Client: What surface does this nanobody cover on its target, a sterol-binding domain-containing protein from Bacillaceae?

The target sequence: MTSAIENYTIQEISKKTATLMNEQPGPIKELGITYQFTIIDEDYAFQMHFDHGVVTVHEELSYEPACTLFLSGKSFKKLLIGQLNGTAAYMMGKLKVNGSLVHAIKMEGLLRQYELGRYFEK

The starting nanobody: QVQLVESGGGLVQAGGSLRLSCAASGFTSSNLLMWWYRQAPGKEREWVAAIFVDDDNIWYADSVKGRFTISRDNAKNTVYLQMNSLKPEDTAVYYCNVVDFTSRRRSRRYWGQGTQVTVSA

Folding the sequences together gives this model.
């Protein structure tokens, strides 16, 4: 994978991801859940709130998340494009999860299903 | 009432060392994520290091990796930043910041007053 996703801010990535998922809502139609991402090495946190085929991004952290993922910006970008081994990162301490680990694993699978890396290459 | 007190700053020659402390009080949870940030005059605040105090999961900025070490003493509710091989570029006011990472709302970030580190050539 090129470093094209590295040219984006986390905020740009989160919003673009939500737009792409909303345009192809099949994989998220069954989701009724909120995930939170806290980017350790940047002053940024956000929630992805899934409501049966629609996802929205919330920087005010208004929802009660099923889990919160804590990771670096670099690791977040890798996770998003399917290049982070979530289990290995968790075991090595490069990914911390508060709340449901099962749902964190499901989020990793969801991101891989969307193959988002191709939308950041050019 | 939550309070953070940074200490340990000072004037040091390049190549020297300092140990900063961030003493936290008023927290009812050990589920804390604590950061060190720094801000040089006329520059944006930059992240330096972070620690999850429950399991000692630790991150460093590339600019300080190998030179700075973050640690904690839970009995004193204190986080330390050991700064070795200091460079003039490390001159800044150093701040600690804390959040209870189990909080479900935008975490109330608590900032200290900062401690000045000055590294002379």
């Amino acid at each position: 994978m090129t470093s094209a996703i590295e040219n984006y801010t986390i905020q740009e990535i989160s919003k673009k991801t939500a737009t792409l998922m909303n345009e192809q809502p099949g994989p998220i139609k069954e989701l009724g859940i909120t995930y939170q991402f806290t980017i350790i090495d940047e002053d940024y946190a956000f929630q992805m709130h899934f409501d049966h085929g629609v996802v929205t991004v919330h920087e005010e952290l208004s929802y009660e998340p099923a889990c919160t993922l804590f990771l670096s910006g670099k690791s977040f970008k890798k996770l998003l494009i399917g290049q982070l081994n979530g289990t290995a990162a968790y075991m090595m301490g490069k990914l911390k999860v508060n709340g449901s680990l099962v749902h964190a694993i499901k989020m990793e699978g969801l991101l891989r299903q969307y193959e988002l890396g191709r939308y950041f290459e050019k | 009432q939550v309070q953070l007190v940074e200490s340990g700053g000072g004037l040091v020659q390049a190549g020297g060392s300092l140990r900063l402390s961030c003493a936290a009080s008023g927290f009812t949870s050990s589920n804390l994520l604590m950061w060190w940030y720094r801000q040089a005059p006329g520059k944006e605040r930059e992240w330096v290091a972070a620690i999850f105090v429950d399991d000692d999961n630790i991150w460093y900025a590339d600019s300080v990796k190998g030179r700075f070490t973050i640690s904690r003493d839970n009995a004193k509710n204190t986080v330390y930043l050991q700064m070795n091989s200091l460079k003039p570029e490390d001159t800044a006011v150093y701040y600690c910041n804390v959040v209870d990472f189990t909080s479900r709302r935008r975490s109330r970030r608590y900032w200290g007053q900062g401690t000045q580190v000055t590294v002379s050539a």

Consultant: It covers several strands and their neighboring loops. Numbering runs sequentially along each chain, with no antibody scheme. Target I40 and F70 offer hydrophobic surface to binder L33 and F52, while target K96 pairs with binder D54 and D55. The acidic target residues D43 and E64 meet arginines in CDR3. Every structure and binding effect here is a computed prediction, not a measurement.

Client: The first trial makes V99L and S107Q in CDR3. V99 has no steady contact, and S107 grazes target L61. Would these mutations make predicted binding worse or better?

Consultant: Better, so this becomes the current lead. L99 just reaches target T38, and Q107 still grazes L61. Binder W35 now rests against T38, while F101 leaves target K96. The longer side chains may fill space better, but neither is tested alone.

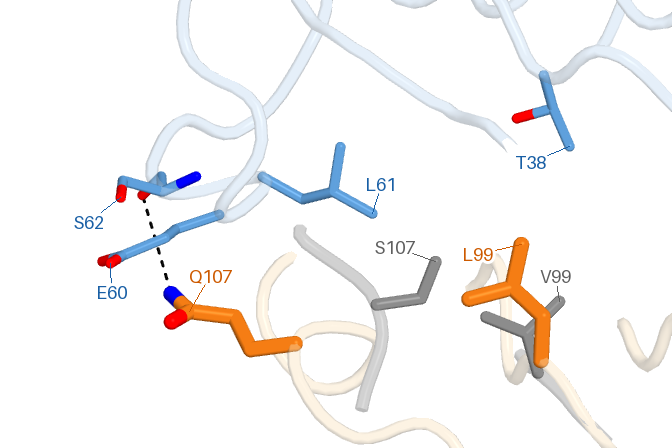
S107Q and V99L near target T38 and L61, with old side chains gray, new ones orange and target residues blue. Each close-up shows one of several predicted models, with close polar atoms joined by dashes; a bond that most other predictions lack is treated as absent in the text.

Client: R104 lies against target E64. Which way does predicted affinity move with R104P?

Consultant: Downward, so the current lead stays. P104 sits against target N98 and G99 instead, and binder L99 reaches target F70. In this setting, those contacts may not repay the loss of a positive side chain beside a glutamate.

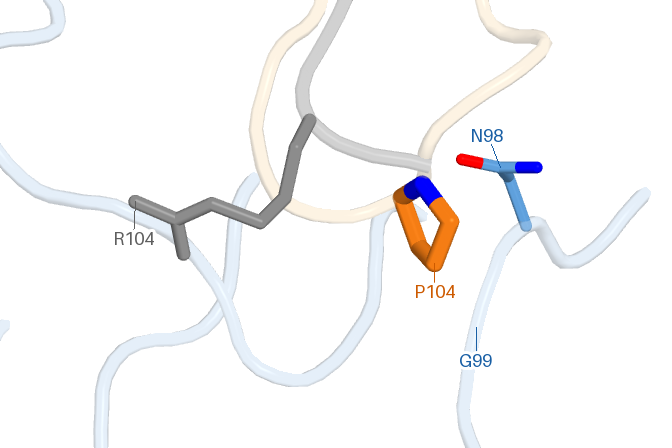
R104P with target N98 and G99.

Client: Next come F52L, W59T and S103K. In CDR2, F52 contacts target I40, F70 and K96, and W59 covers I40, L71, S72 and K94. S103 brushes target E64. Is the variant modelled as tighter or looser than the current lead?

Consultant: Much looser, with no reliable placement on the target. Shrinking both aromatics probably removes much of the hydrophobic contact, though the mutations cannot be separated.

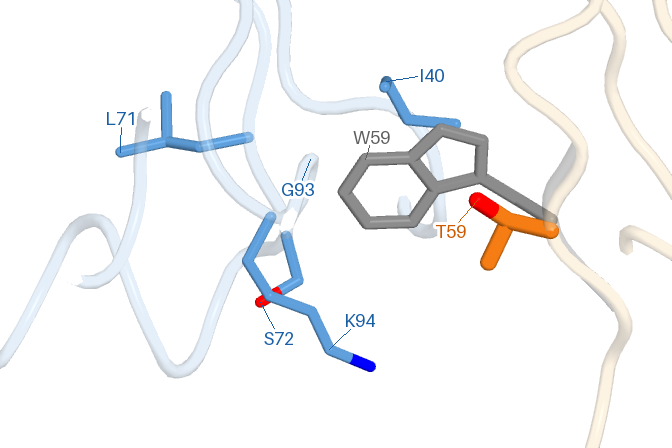
W59T overlaid on the lead's pose, near target I40, L71 and K94.

Client: F52W and W59E change the same aromatics, and N57F replaces a hydrogen bond donor to target G93's backbone. Is this a stronger predicted binder?

Consultant: No, far weaker, and the model cannot settle on a pose. Phenylalanine cannot donate that bond, and glutamate would bring charge near the oily target I40. Either could contribute, as could the larger ring at 52.

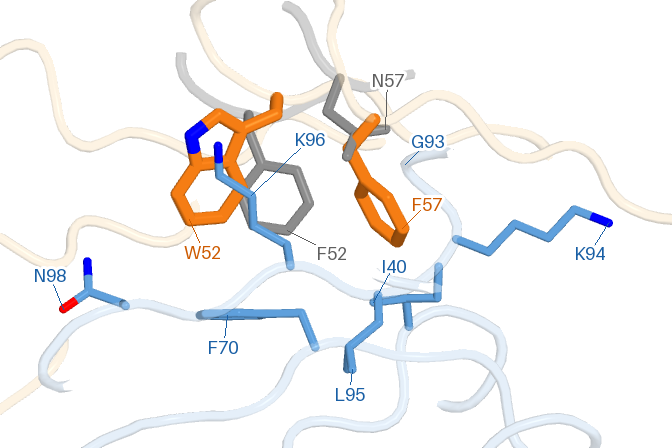
F52W and N57F with target F70, G93 and K96.

Client: Take F52I, L99V and R109N. F52 sits on the I40 and F70 patch, L99 skims target T38, and R109 forms a salt bridge with target D43. Would the prediction be worse or better?

Consultant: Far worse, without a trustworthy pose. An aromatic ring and a charge pair disappear together, so both are suspects.

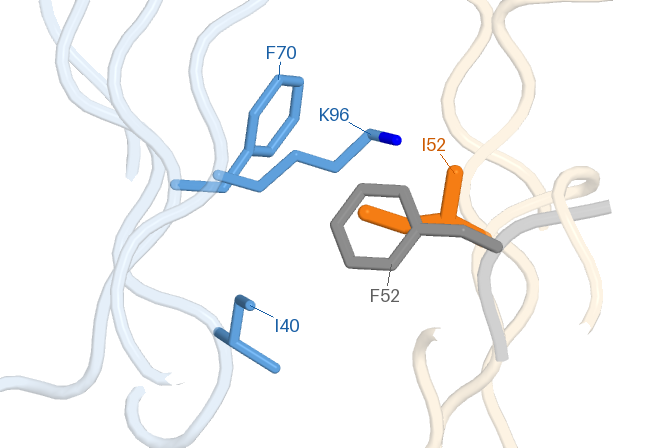
F52I overlaid on the lead's pose, near target I40, F70 and K96.

Client: F52D changes that ring too, while S103D and R104L alter the residues beside target E64. Where does computed affinity go?

Consultant: Sharply down, with no dependable complex. Aspartate seems ill suited to the hydrophobic patch, and the CDR3 mutations make the loop more negative near a glutamate.

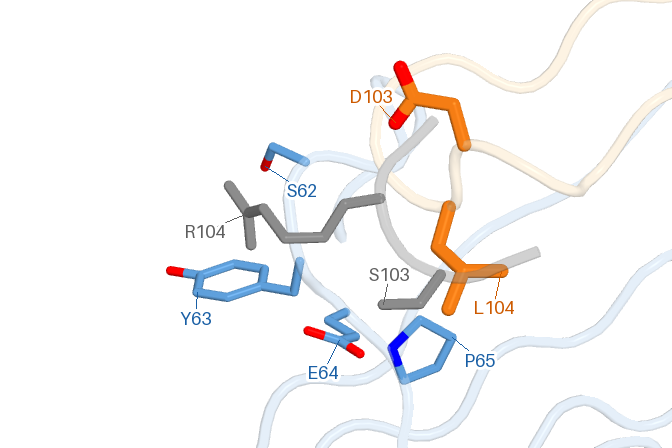
R104L and S103D near target E64 and P65.

Client: What about F52M alone, at the contact with target I40, F70 and K96? Is the prediction tighter or looser?

Consultant: Much looser, again with no convincing pose. This isolates position 52. Methionine is hydrophobic too, so the patch probably needs phenylalanine's flat, rigid shape as well.

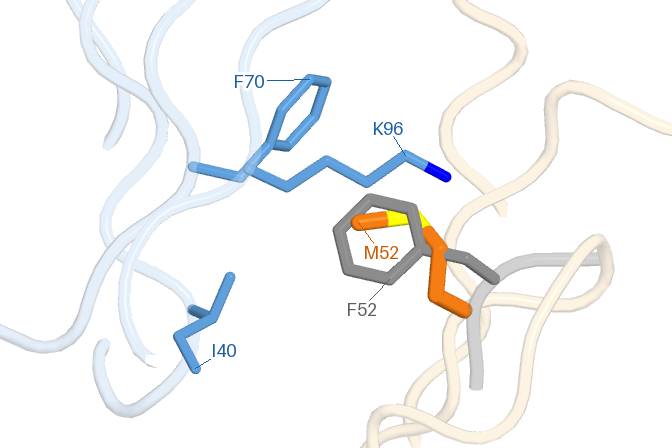
F52M with target I40, F70 and K96.

Client: Now S30N, W35L and F101Y. S30 has no steady partner, W35 touches target T38 and hydrogen-bonds to I40's backbone, and F101 lies on target F70 and N98. Is the variant expected to bind more strongly?

Consultant: Yes, and it becomes the current lead. Y101 keeps both partners, L35 only brushes I40, and N30 stays free. Binder R109 adds packing against target D43, while L33 leaves target F70. The W35 hydrogen bond appears dispensable, but the contacts don't explain the gain.

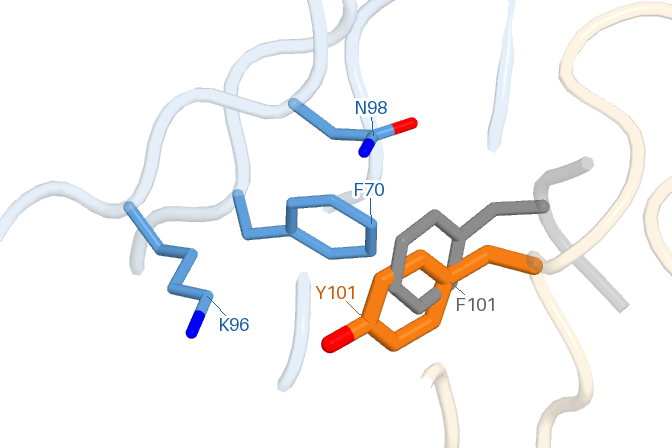
F101Y with target F70, K96 and N98.

Client: Consider L35W, F52M and R104P. L35 grazes target I40, F52 holds its usual patch, and R104 now touches target P65 and bonds to A66's backbone. Would modelled binding be worse or better?

Consultant: Far worse. W35 recovers its bond to I40, but M52 keeps only F70 and K96, and P104 only P65. Binder W59 also leaves target L71 and S72. F52M is the likeliest cause, given its effect alone.

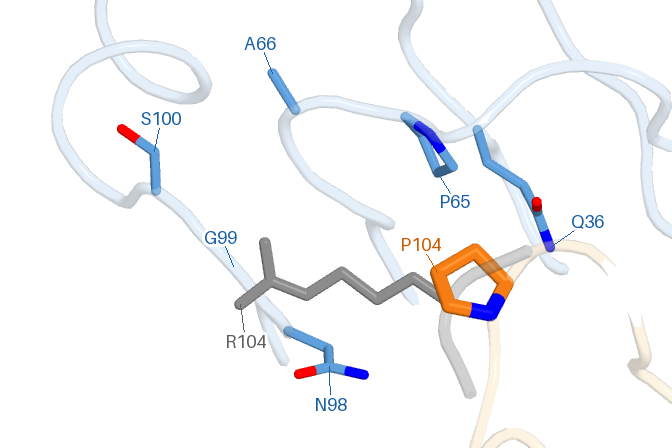
R104P near target P65 and A66.

Client: Next are N31K, S103N and R104P. Neither N31 nor S103 has a steady contact, and R104 meets target P65 and A66. Which way does predicted affinity move?

Consultant: Upward, giving a new current lead. P104 rests on P65 and makes a backbone hydrogen bond to target Q36. K31 brushes target N98, and N103 stays free. Binder R105 bonds to target S62's backbone, and W59 trades target S72 for F70 and L95. Proline may stiffen the loop usefully here, but it hurt alone on an earlier lead, so its value seems to depend on context.

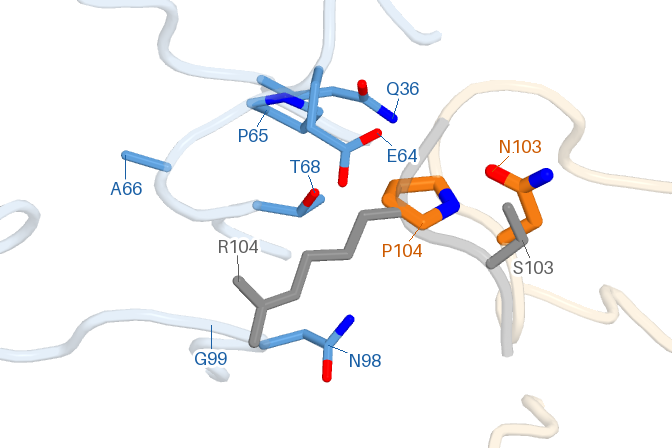
R104P and S103N near target Q36, P65 and T68.

Client: D55 forms a salt bridge with target K96. Relative to the current lead, is D55G computed to be tighter or looser?

Consultant: Tighter, and it is carried forward. G55 hardly touches K96, but binder N57 now leans on that lysine, I58 makes a backbone bond to target K94, and K31 bonds to target N98. W59 gives up target F70, L71 and G93. Binder D54 already pairs with K96, so dropping the neighboring aspartate may let CDR2 settle at little cost.

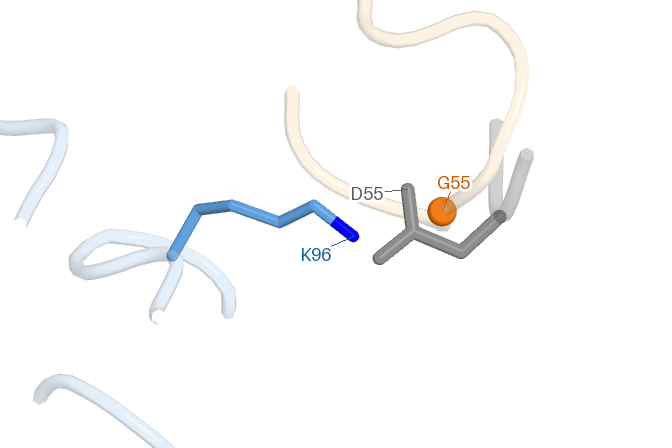
D55G with target K96.

Client: G55S adds a small side chain at that glancing contact with target K96. Is predicted binding stronger?

Consultant: No, about the same, so glycine stays. S55 touches and hydrogen-bonds to K96, and binder Q107 bonds to target Q36, without net benefit. That suggests the earlier gain comes from removing aspartate more than from glycine's special flexibility.

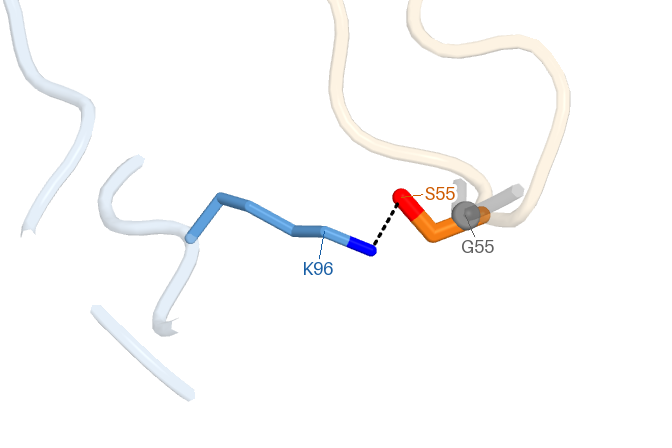
G55S with target K96.

Client: I58 bonds through its backbone to target K94. Would I58W make the prediction worse or better?

Consultant: Neither, and isoleucine stays. W58 keeps the same bond, which presumably depends little on the side chain.

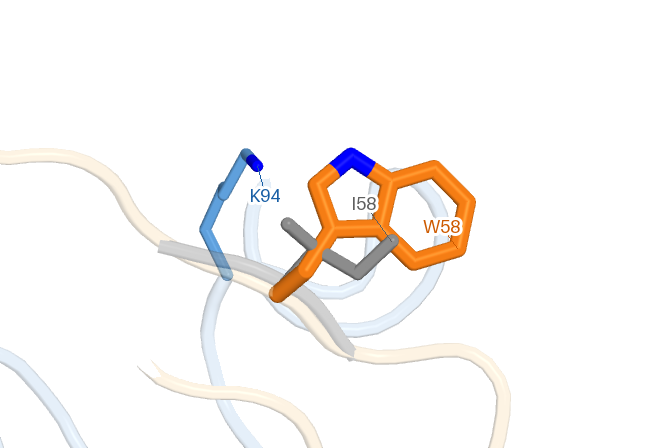
I58W with target K94.

Client: Now K31V, P104R and R105G. K31 bonds to target N98, and P104 holds target Q36 and P65. R105 bonds to target S62 and lies along Y63 and E64. Where does modelled affinity go?

Consultant: Steeply down, and the pose shifts. V31 and R104 have no steady partners, and G105 only skims target L61. Binder I58 and Y101 lose target K94 and N98, respectively, though W59 gains K96. Losing anchors in both CDR1 and CDR3 probably lets the binder slip.

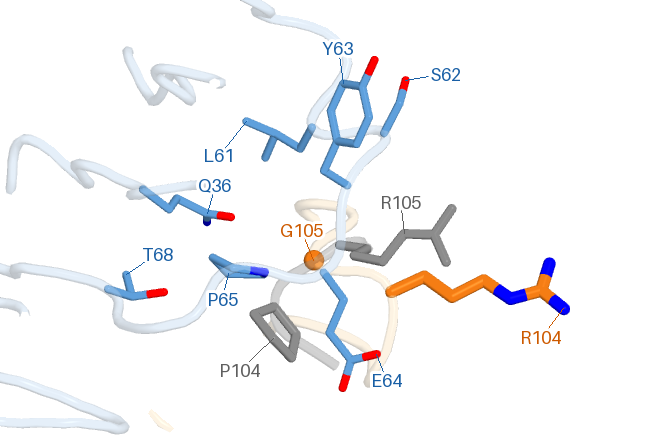
R105G and P104R near target Q36, S62, E64 and P65.

Client: Take F52L, G55A and P104S. F52 now contacts target F70 and K96, G55 grazes K96, and P104 holds Q36 and P65. Is the prediction tighter or looser than the current lead?

Consultant: Much looser. L52 loses F70 and S104 loses P65, while A55 still grazes K96. Binder D54 loses its salt bridge, K31 and I58 lose their hydrogen bonds, and binder K65 nears the like-charged target K94. A new bridge from binder D62 to target K74 apparently cannot compensate. F52L is a plausible cause, but is not isolated.

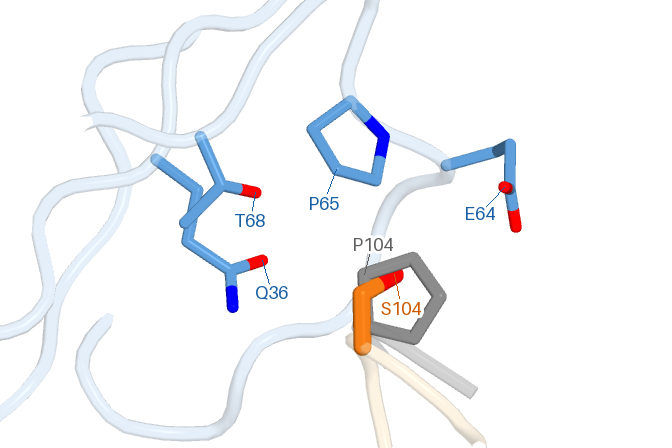
P104S near target Q36 and P65.

Client: With L35I, F52W and P104T, the old residues touch target I40 lightly, F70 and K96, and Q36 and P65, respectively. Is this a stronger predicted binder?

Consultant: No, far weaker. I35 and W52 keep those partners, while T104 keeps Q36 but loses P65. Binder W47 leaves target I40, and K31 and N57 lose their hydrogen bonds, although W59 gains target L71 and G93. The bulkier ring may displace its neighbors, and losing proline may loosen CDR3.

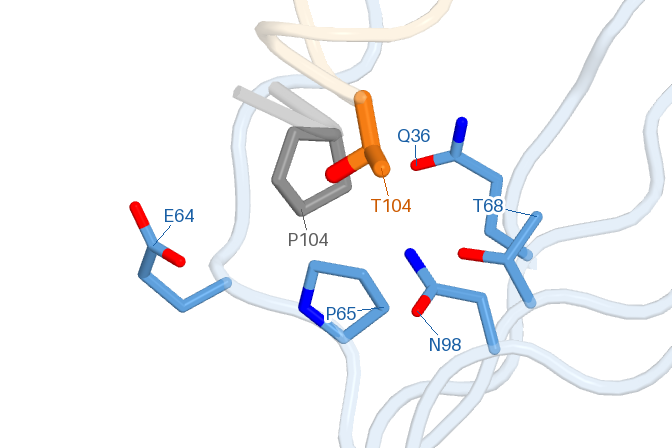
P104T near target Q36 and P65.

Client: Consider N57T, W59N and Y101R. N57 bonds to target G93 and touches K96, W59 covers target I40 and K94, and Y101 lies on target F70 and N98. Would computed binding be worse or better?

Consultant: Far worse, with no credible pose. Polar side chains replace both aromatics, probably leaving the hydrophobic patch poorly covered, and threonine may not reach G93.

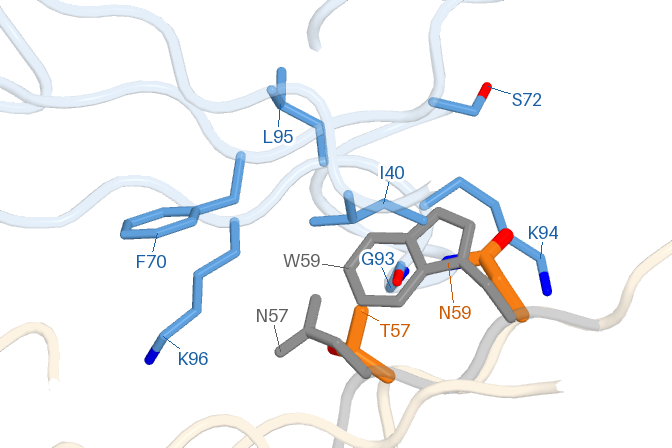
W59N and N57T overlaid on the lead's pose, near target I40, G93 and K94.

Client: Which design is best overall?

Consultant: The lead that emerges from D55G, which also carries S30N, N31K, W35L, V99L, F101Y, S103N, R104P and S107Q. It is predicted to bind far better than the start, with a confidently modelled interface.

Its sequence: QVQLVESGGGLVQAGGSLRLSCAASGFTSNKLLMLWYRQAPGKEREWVAAIFVDGDNIWYADSVKGRFTISRDNAKNTVYLQMNSLKPEDTAVYYCNVLDYTNPRRQRRYWGQGTQVTVSA

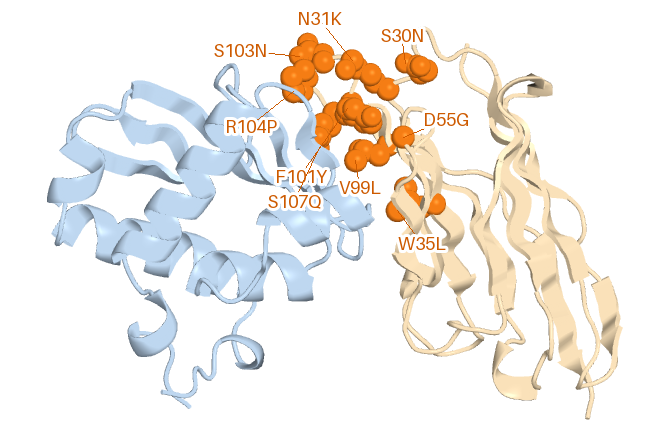
The whole final complex, with the target pale blue, the binder pale orange and side chains that differ from the start as orange spheres.

Client: What does this target want from a binder?

Consultant: The predictions favor hydrophobic cover for target I40 and F70, supplied by binder L33, W47, F52, W59 and Y101. Phenylalanine at 52 has the clearest support, since every variant replacing it fares far worse, though only methionine is tested alone.

Around that core, they favor polar partners: binder D54 for target K96, N57 for G93, K31 for N98, Q107 for T38 and R109 for D43. Binder P104 and R105 hold the target loop from S62 to P65, although proline's benefit depends on context. Position 55 does best small and uncharged, while 58 works through its backbone and tolerates bulk.

The predictions argue against replacing F52 or restoring aspartate at 55. With less certainty, because those mutations come in groups, they also argue against polar residues at 59 and against stripping the arginines at 105 and 109.